Designing an antibody Fv against a Bacteroidota NADH dehydrogenase

How does an antibody cover a patch of leucine, phenylalanine and cysteine while also satisfying the backbone groups and charged side chains among them? Burying nonpolar surface is favorable, but a polar group stripped of water needs a new partner. This is the problem posed by our site on a Bacteroidota NADH dehydrogenase, of which the sequence below may be a single domain.

Target: MAEKIEITICLGSSCFSRGNGKALKAINAFLEENKLKDKVFFHGELCTGNCAKGPILKVEDKLYEEVDPDSVVEILNGVFGLV

Starting antibody: VH: QVQLVQSGAEVKKPGSSVKVSCKASGYTEDYDFLHWVRQAPGQGLEWIGYIWLFNDNTEYNQKFKDKATITADESTNTAYMELSSLRSEDTAVYYCARLRGDPYYWGQGTLVTVSS VL: DIQMTQSPSTLSASVGDRVTITCSASSSVYELHWYQQKPGKAPKLLIYTASNLASGVPARFSGSGSGTEFTLTISSLQPDDFATYYCHQTSSKPYTFGQGTKVEVK

Here is the predicted structure of the unmutated complex.
Amino acid sequence: MAEKIEITICLGSSCFSRGNGKALKAINAFLEENKLKDKVFFHGELCTGNCAKGPILKVEDKLYEEVDPDSVVEILNGVFGLV
Amino acid sequence: QVQLVQSGAEVKKPGSSVKVSCKASGYTEDYDFLHWVRQAPGQGLEWIGYIWLFNDNTEYNQKFKDKATITADESTNTAYMELSSLRSEDTAVYYCARLRGDPYYWGQGTLVTVSS
Amino acid sequence: DIQMTQSPSTLSASVGDRVTITCSASSSVYELHWYQQKPGKAPKLLIYTASNLASGVPARFSGSGSGTEFTLTISSLQPDDFATYYCHQTSSKPYTFGQGTKVEVK
Repeated sequence: MAEKIEITICLGSSCFSRGNGKALKAINAFLEENKLKDKVFFHGELCTGNCAKGPILKVEDKLYEEVDPDSVVEILNGVFGLV
Repeated sequence: QVQLVQSGAEVKKPGSSVKVSCKASGYTEDYDFLHWVRQAPGQGLEWIGYIWLFNDNTEYNQKFKDKATITADESTNTAYMELSSLRSEDTAVYYCARLRGDPYYWGQGTLVTVSS
Repeated sequence: DIQMTQSPSTLSASVGDRVTITCSASSSVYELHWYQQKPGKAPKLLIYTASNLASGVPARFSGSGSGTEFTLTISSLQPDDFATYYCHQTSSKPYTFGQGTKVEVK
């Protein structure tokens, strides 16, 4: 638990309608392809408190606004040090 | 179209347990949240908790964290809620609902009556 | 916990009336939903995220508001609209409902 990275995706009405359903699938594919599922605790939330700036992805304490399926992959590449 | 069908009414004695089921039929999404909500006779609605069907992570209203246990079986599209240590104040209709930003699919409700 | 307070608790109205129900939150919410419930039935979603009309809901229903103050409006009450209405927030756990507003025949 202490070694896992916490990832939270907002799936409330606003974030979902702006593309976070597709971003969720992109994140899941990324974690499977890179064999990282054991290194992540993945949360879904209905509201992160930042819905107006959605879609929202949170990685540990860092909040990413206006994400899309491509940018979440870029964020995760950075988080896990992949090229 | 999604339909949620819950198990039938239960009559239980204080101190016992009950397990209510909620089966989804029709097309469902694996990233939906499945919530449980209760309504005591003549009263309002009270959120118990949810399970995120994507990975079975659960969250509970603190009031119910020692009362309710929510699980799901993806192979049968069925969610469950077990209520333990039943008391007369647990008498209520218990609803399941599939919510994903657009919370509009509810089960028909399951009446659980706790009486001596 | 965010308390949701509805006003009025009971409302007597006639067919054709404009009906307004308010919901006050003890702190700011974004995910605010409105439900209709008839006796012996599960709640039915009317409005999600303050102002979006749910699929299959008649256009006479509308929602407005933001922050801590929200309104459900029925522009011209129909016989099918006599029911109890609940607001519900899913912005902060635990998710909470208003105490309900019963709309009954005058």

All structures and outcomes here are computed by a predictive model, not measured, and real binding may differ. Residues are numbered sequentially along each chain, not by an antibody scheme.

Initially, the heavy chain covers target L11, L24 and the strand from F42 to E45, while the light chain lies mainly against the target's G12, S13, L46, C47 and C51. Each trial mutates the parent sequence, meaning the best design so far, and is compared with it.

1. We begin with heavy-chain N55→M and G101→T. N55 hydrogen-bonds to the backbone of target F42, and the backbone of G101 bonds to target S13. Predicted affinity decreases, and the parent sequence stays. The model cannot place the variant reliably, so any explanation is tentative: methionine lacks the amide's bonding groups, and threonine may restrict a loop conformation open to glycine.

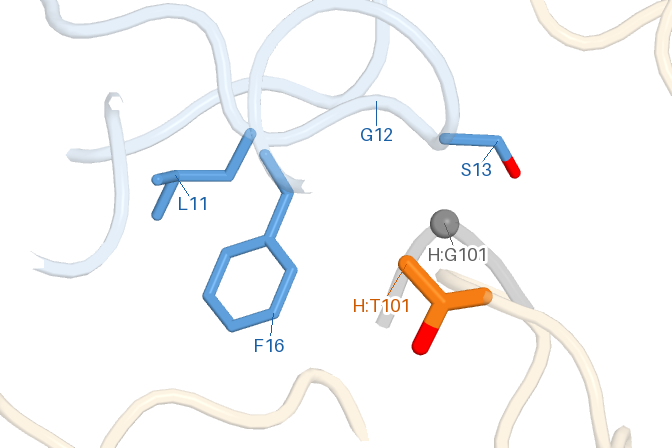
Heavy-chain G101→T near target G12, S13 and F16, with the old residue gray, the new one orange and the target blue. Throughout, dashed lines are the polar contacts of just the one model drawn; the text counts only contacts that most of the models share.

2. Next come heavy-chain F33→L and N57→W. F33, in CDR-H1, rests against target L11, G44, E45 and L46, while N57 hydrogen-bonds to the target's F42 backbone. The pair is inferior by the score and is dropped. Its contacts are uncertain, but leucine may cover less surface than the ring, or tryptophan may crowd the strand.

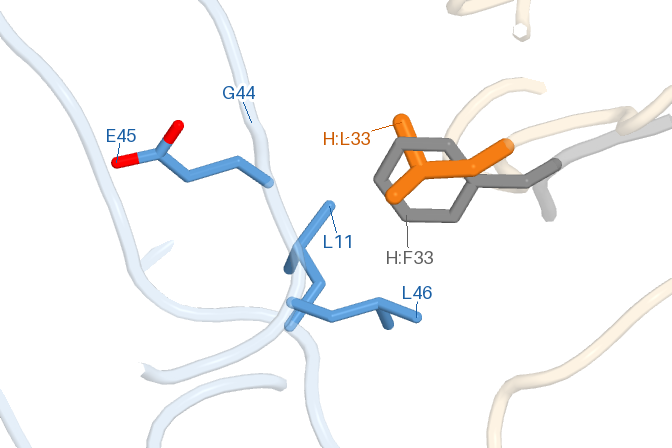
Heavy-chain F33→L beside target L11, G44, E45 and L46.

3. Heavy-chain F33→E replaces the ring lying on target L11 and L46, and heavy-chain G101→S alters the residue bonded to target S13. With these, predicted affinity decreases, and neither is kept. No dependable structure emerges. Burying a carboxylate among leucines is generally costly, although the serine could also contribute.

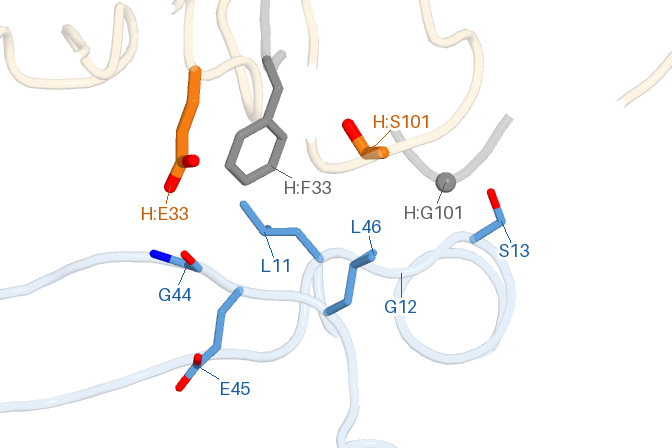
Heavy-chain F33→E and G101→S with target L11, S13 and L46.

4. In CDR-L3, light-chain S91→T and Y95→R change residues touching target C47 and L46, respectively. This variant is inferior by the score and is set aside. How it would dock is unclear; arginine is plausibly a poorer neighbor for leucine than an aromatic ring is.

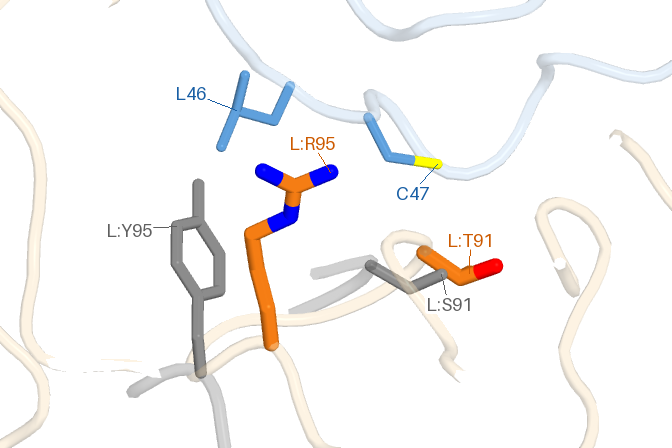
Light-chain Y95→R and S91→T near target L46 and C47.

5. This trial combines heavy-chain Y31→R and F33→Y with light-chain S91→E. On the target, the old tyrosine touches L24 and K25, the phenylalanine the patch around L11, and the serine C47. Predicted affinity decreases sharply, so the parent sequence stands. Without a trustworthy complex, we can only suspect repulsion between arginine and target K25, or a cost of burying the added hydroxyl or carboxylate.

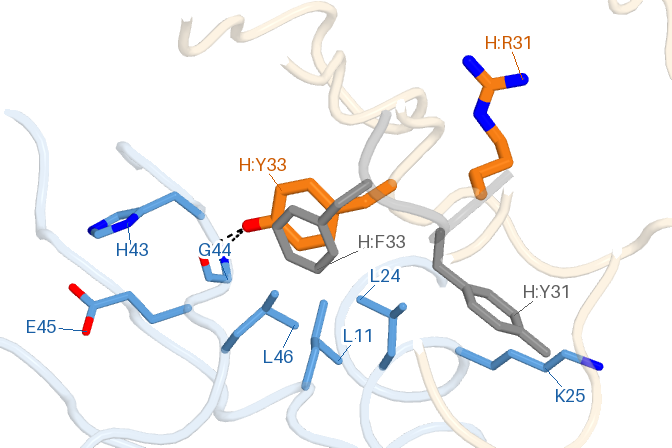
Heavy-chain F33→Y and Y31→R with target L11, L24, K25 and L46.

6. Consider heavy-chain F33→H, over target L11 and L46, together with light-chain E31→Y. The glutamate lies against target G12 and C47 and hydrogen-bonds to the S13 backbone. By the score the result is inferior, and it is discarded. Its placement is unresolved, but histidine may be too polar for the leucines, or tyrosine too bulky for the glutamate's space.

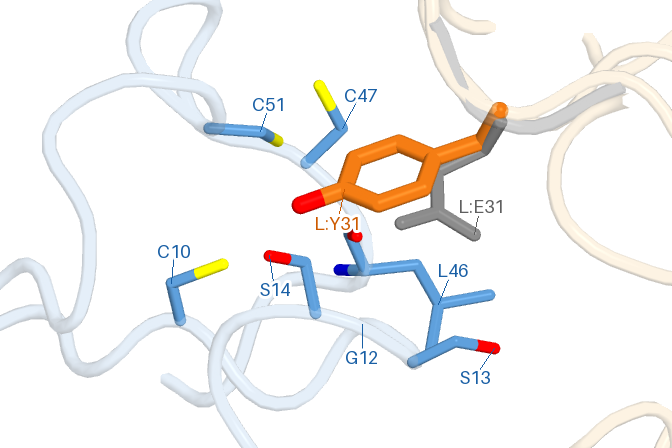
Light-chain E31→Y, overlaid on the parent's pose, near target G12, S13 and C47.

7. Heavy-chain F54→N and N57→M accompany light-chain Y95→F. Beforehand, F54 contacts target L24, N28 and F42, N57 bonds to the target's F42 backbone, and Y95 touches target L46. Predicted affinity increases, and this becomes the parent sequence. Heavy-chain N54 now hydrogen-bonds to target N28, heavy-chain M57 leans on target H43, and light-chain F95 still meets L46. Pairing amide with amide may repay the lost aromatic contact, though no mutation can be credited alone.

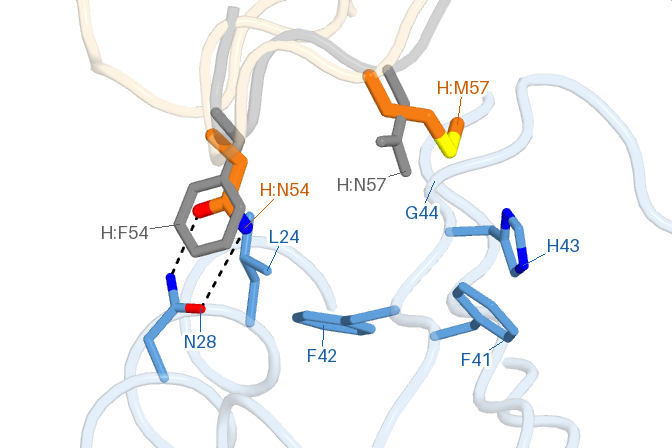
Heavy-chain F54→N and N57→M with target N28, F42 and H43.

8. Now take heavy-chain F33→L and Y104→T with light-chain S91→N. F33 covers target L11, G44 and L46, S91 touches target C47, and Y104 has no persistent contact. A large decrease in predicted affinity follows, and nothing is retained. The model settles on no clear arrangement. Loss of the F33 ring is again a suspect, but Y104 might also support the shape of CDR-H3.

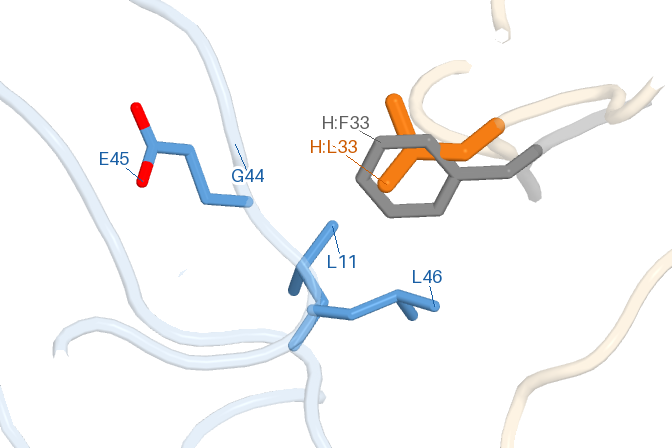
Heavy-chain F33→L against target L11, G44 and L46.

9. The mutations are heavy-chain Y31→D and D102→P. Y31 now lies against target F16, L24 and K25, whereas D102 makes no consistent contact. Predicted affinity is essentially unchanged, so the parent sequence remains. D31 keeps the L24 contact and forms a salt bridge with K25, P102 grazes target S13, and heavy-chain R100 reaches target L11. These gains may simply balance what the old side chains provided.

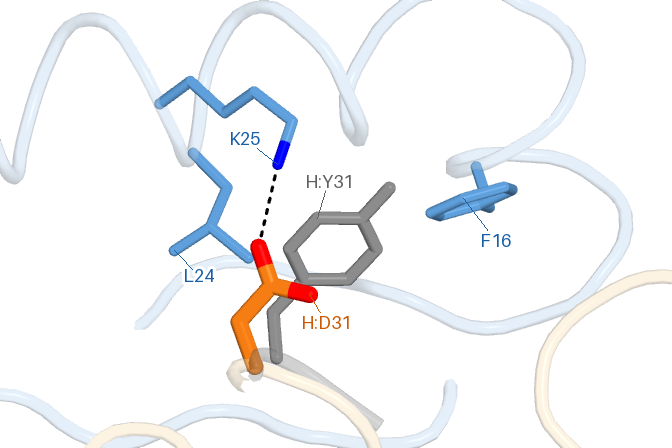
Heavy-chain Y31→D near target F16, L24 and K25.

10. Heavy-chain M57→D changes the residue resting on target H43, and heavy-chain L99→N one that only brushes target L46. The variant is superior by the score, and both mutations carry forward. D57 hydrogen-bonds to H43, while N99 remains marginal at L46. A carboxylate is a good acceptor for a histidine NH, which offers a likely reason, but an effect of N99 on its own loop cannot be excluded.

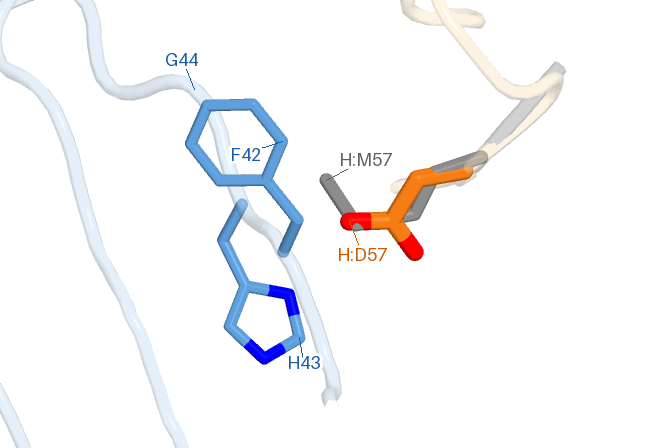
Heavy-chain M57→D beside target F42, H43 and G44.

11. Heavy-chain N54→F is paired with light-chain E31→N. N54 bonds to target N28; E31 touches target G12 and C47 and bonds to both the backbone and side chain of S13. Predicted affinity decreases, leaving the parent sequence in place. F54 contacts target N28 and F42 without the hydrogen bond, and N31 merely skims target L46 and C47. Elsewhere, heavy-chain Y50 trades its bond to target G44 for contact with L46, heavy-chain W52 loses target I9, and light-chain S91 loses C47. Removing polar anchors may let the interface shift.

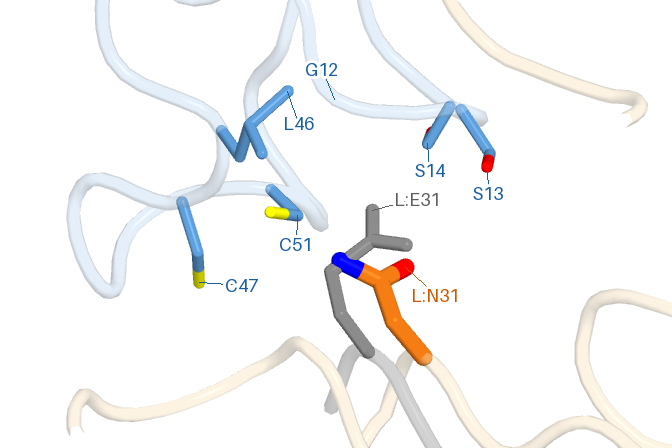
Light-chain E31→N with target G12, S13, L46 and C47.

12. Light-chain E31→Y and K93→L replace, respectively, the hydrogen-bond partner of target S13 and the salt-bridge partner of target E45. The design is far inferior by the score and is not kept. No reliable contacts can be read. Leucine cannot pair with a charge, and tyrosine may fit poorly, as suspected in trial 6.

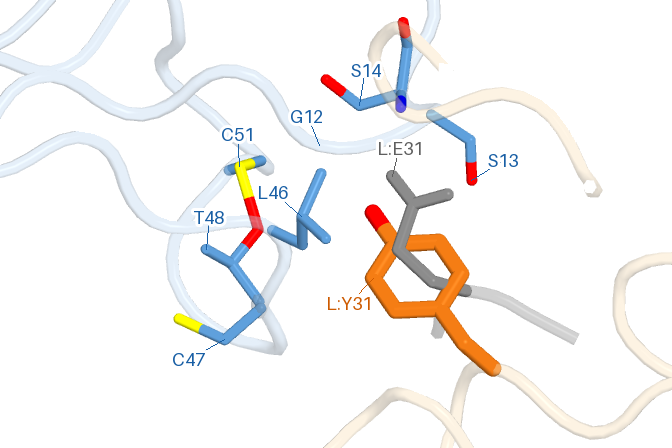
Light-chain E31→Y near target G12, S13, C47 and C51.

13. Here heavy-chain Y31→D comes with heavy-chain Y50→F. Y31 touches target L24 and K25, and Y50 hydrogen-bonds to the backbone of target G44. Predicted affinity increases, giving a new parent sequence. D31 retains L24, and both it and heavy-chain E29 form salt bridges with K25, while F50 scarcely reaches G44. Light-chain T90 gains contact with target L46. Against this, light-chain E31 loses its bond to the S13 backbone, and positive heavy-chain R100 approaches K25. Charge pairing may help, but D31 also bridges in trial 9 without a net gain, so F50 or the surrounding sequence probably matters.

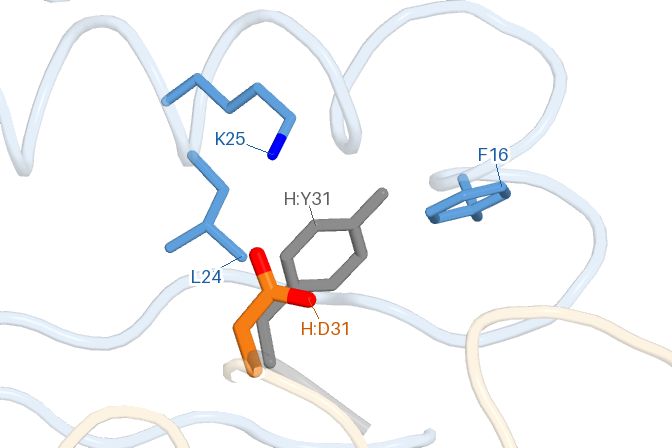
Heavy-chain Y31→D with target F16, L24 and K25.

14. Heavy-chain D30→W alters a residue with no stable target contact, and heavy-chain D102→P one at the fringe of target S13. The variant is level with the parent sequence by the score and is not adopted. W30 finds no lasting partner, and P102 only grazes S13. Heavy-chain F33 gains contact with target E45, and light-chain E31 gains hydrogen bonds to S13, so the contacts do not explain the lack of change.

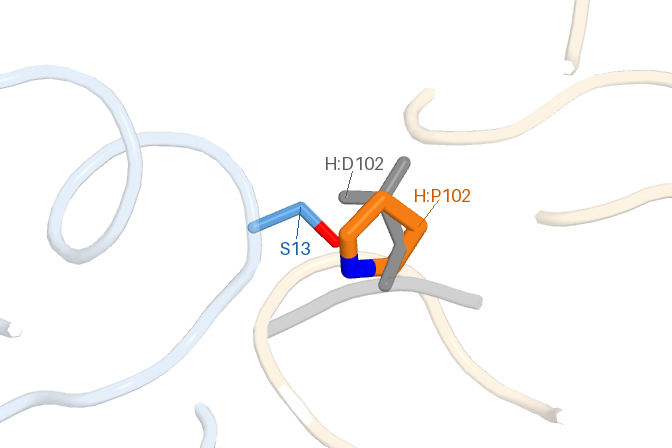
Heavy-chain D102→P beside target S13.

15. Within CDR-H3, heavy-chain D102→P is combined with P103→S, moving the proline one place earlier. D102 lightly touches target S13, and P103 has no regular contact. This sequence is superior by the score and becomes the parent. P102 now sits against S13, while S103 has no steady partner. Since P102 only grazes S13 in trials 9 and 14, replacing the adjacent proline may free the loop to bring it closer.

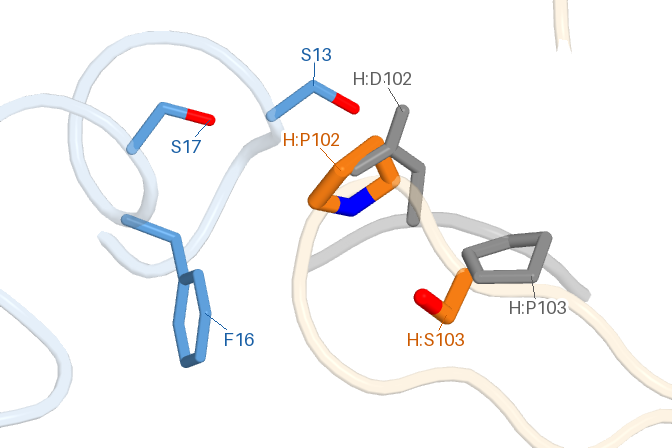
Heavy-chain D102→P and P103→S near target S13, F16 and S17.

16. Heavy-chain D57→T joins light-chain S91→Y and K93→N. D57 hydrogen-bonds to target H43, S91 touches target C47, and K93 pairs with target E45. Predicted affinity decreases, and the parent sequence is kept. T57 just brushes target F42, and N93 has no sustained contact. Y91 reaches target C47 and G49, but light-chain Y30 loses target S14 and C51. The added ring probably fails to repay the lost polar interactions and may displace Y30.

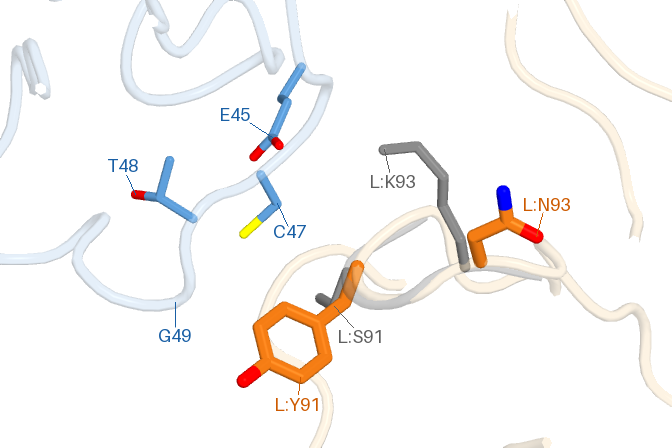
Light-chain S91→Y and K93→N with target E45, C47 and G49.

The best design is that of trial 15, far superior to the start by the score and with a confidently modelled interface. It carries heavy-chain Y31→D, Y50→F, F54→N, N57→D (by way of methionine), L99→N, D102→P and P103→S, plus light-chain Y95→F.

Final antibody: VH: QVQLVQSGAEVKKPGSSVKVSCKASGYTEDDDFLHWVRQAPGQGLEWIGFIWLNNDDTEYNQKFKDKATITADESTNTAYMELSSLRSEDTAVYYCARNRGPSYYWGQGTLVTVSS VL: DIQMTQSPSTLSASVGDRVTITCSASSSVYELHWYQQKPGKAPKLLIYTASNLASGVPARFSGSGSGTEFTLTISSLQPDDFATYYCHQTSSKPFTFGQGTKVEVK

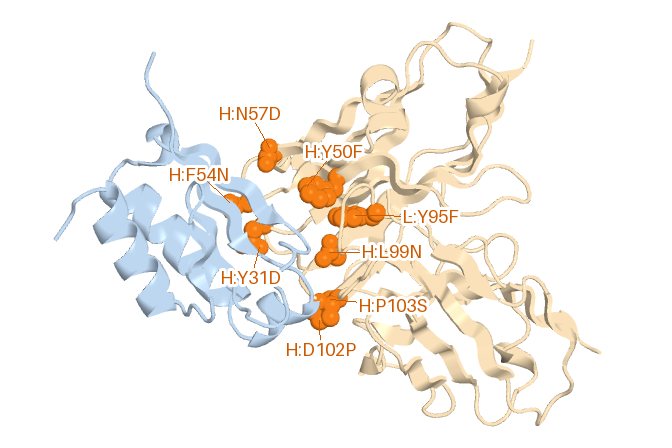
The final complex, with the target pale blue, the antibody pale orange and side chains that differ from the start as orange spheres.

What does this target want? The predictions favor an aromatic center surrounded by matched polar groups, although mutations made together leave individual contributions uncertain. Heavy-chain F33 covers target L11, G44 and L46, and heavy-chain W52, never varied, spans target I9, L11, L24 and F42 to G44. Light-chain F95 adds a ring against target L46.

Around this center, the favored design offers acidic heavy-chain E29, D30 and D31 to target K25, and basic light-chain K93 to target E45. Short polar side chains at heavy-chain N54, N55 and D57 hydrogen-bond to the target's N28, F42 backbone and H43, respectively. Heavy-chain P102 suits target S13 when followed by serine, while light-chain E31 and the small S91 flank target C47.

The predictions argue against replacing heavy-chain F33 or G101, or light-chain E31 or K93, and against enlarging light-chain S91: every combination that does so has lower predicted affinity. They favor keeping the rings over the target's L11 and L46 and giving the nearby polar groups partners of suitable length and charge.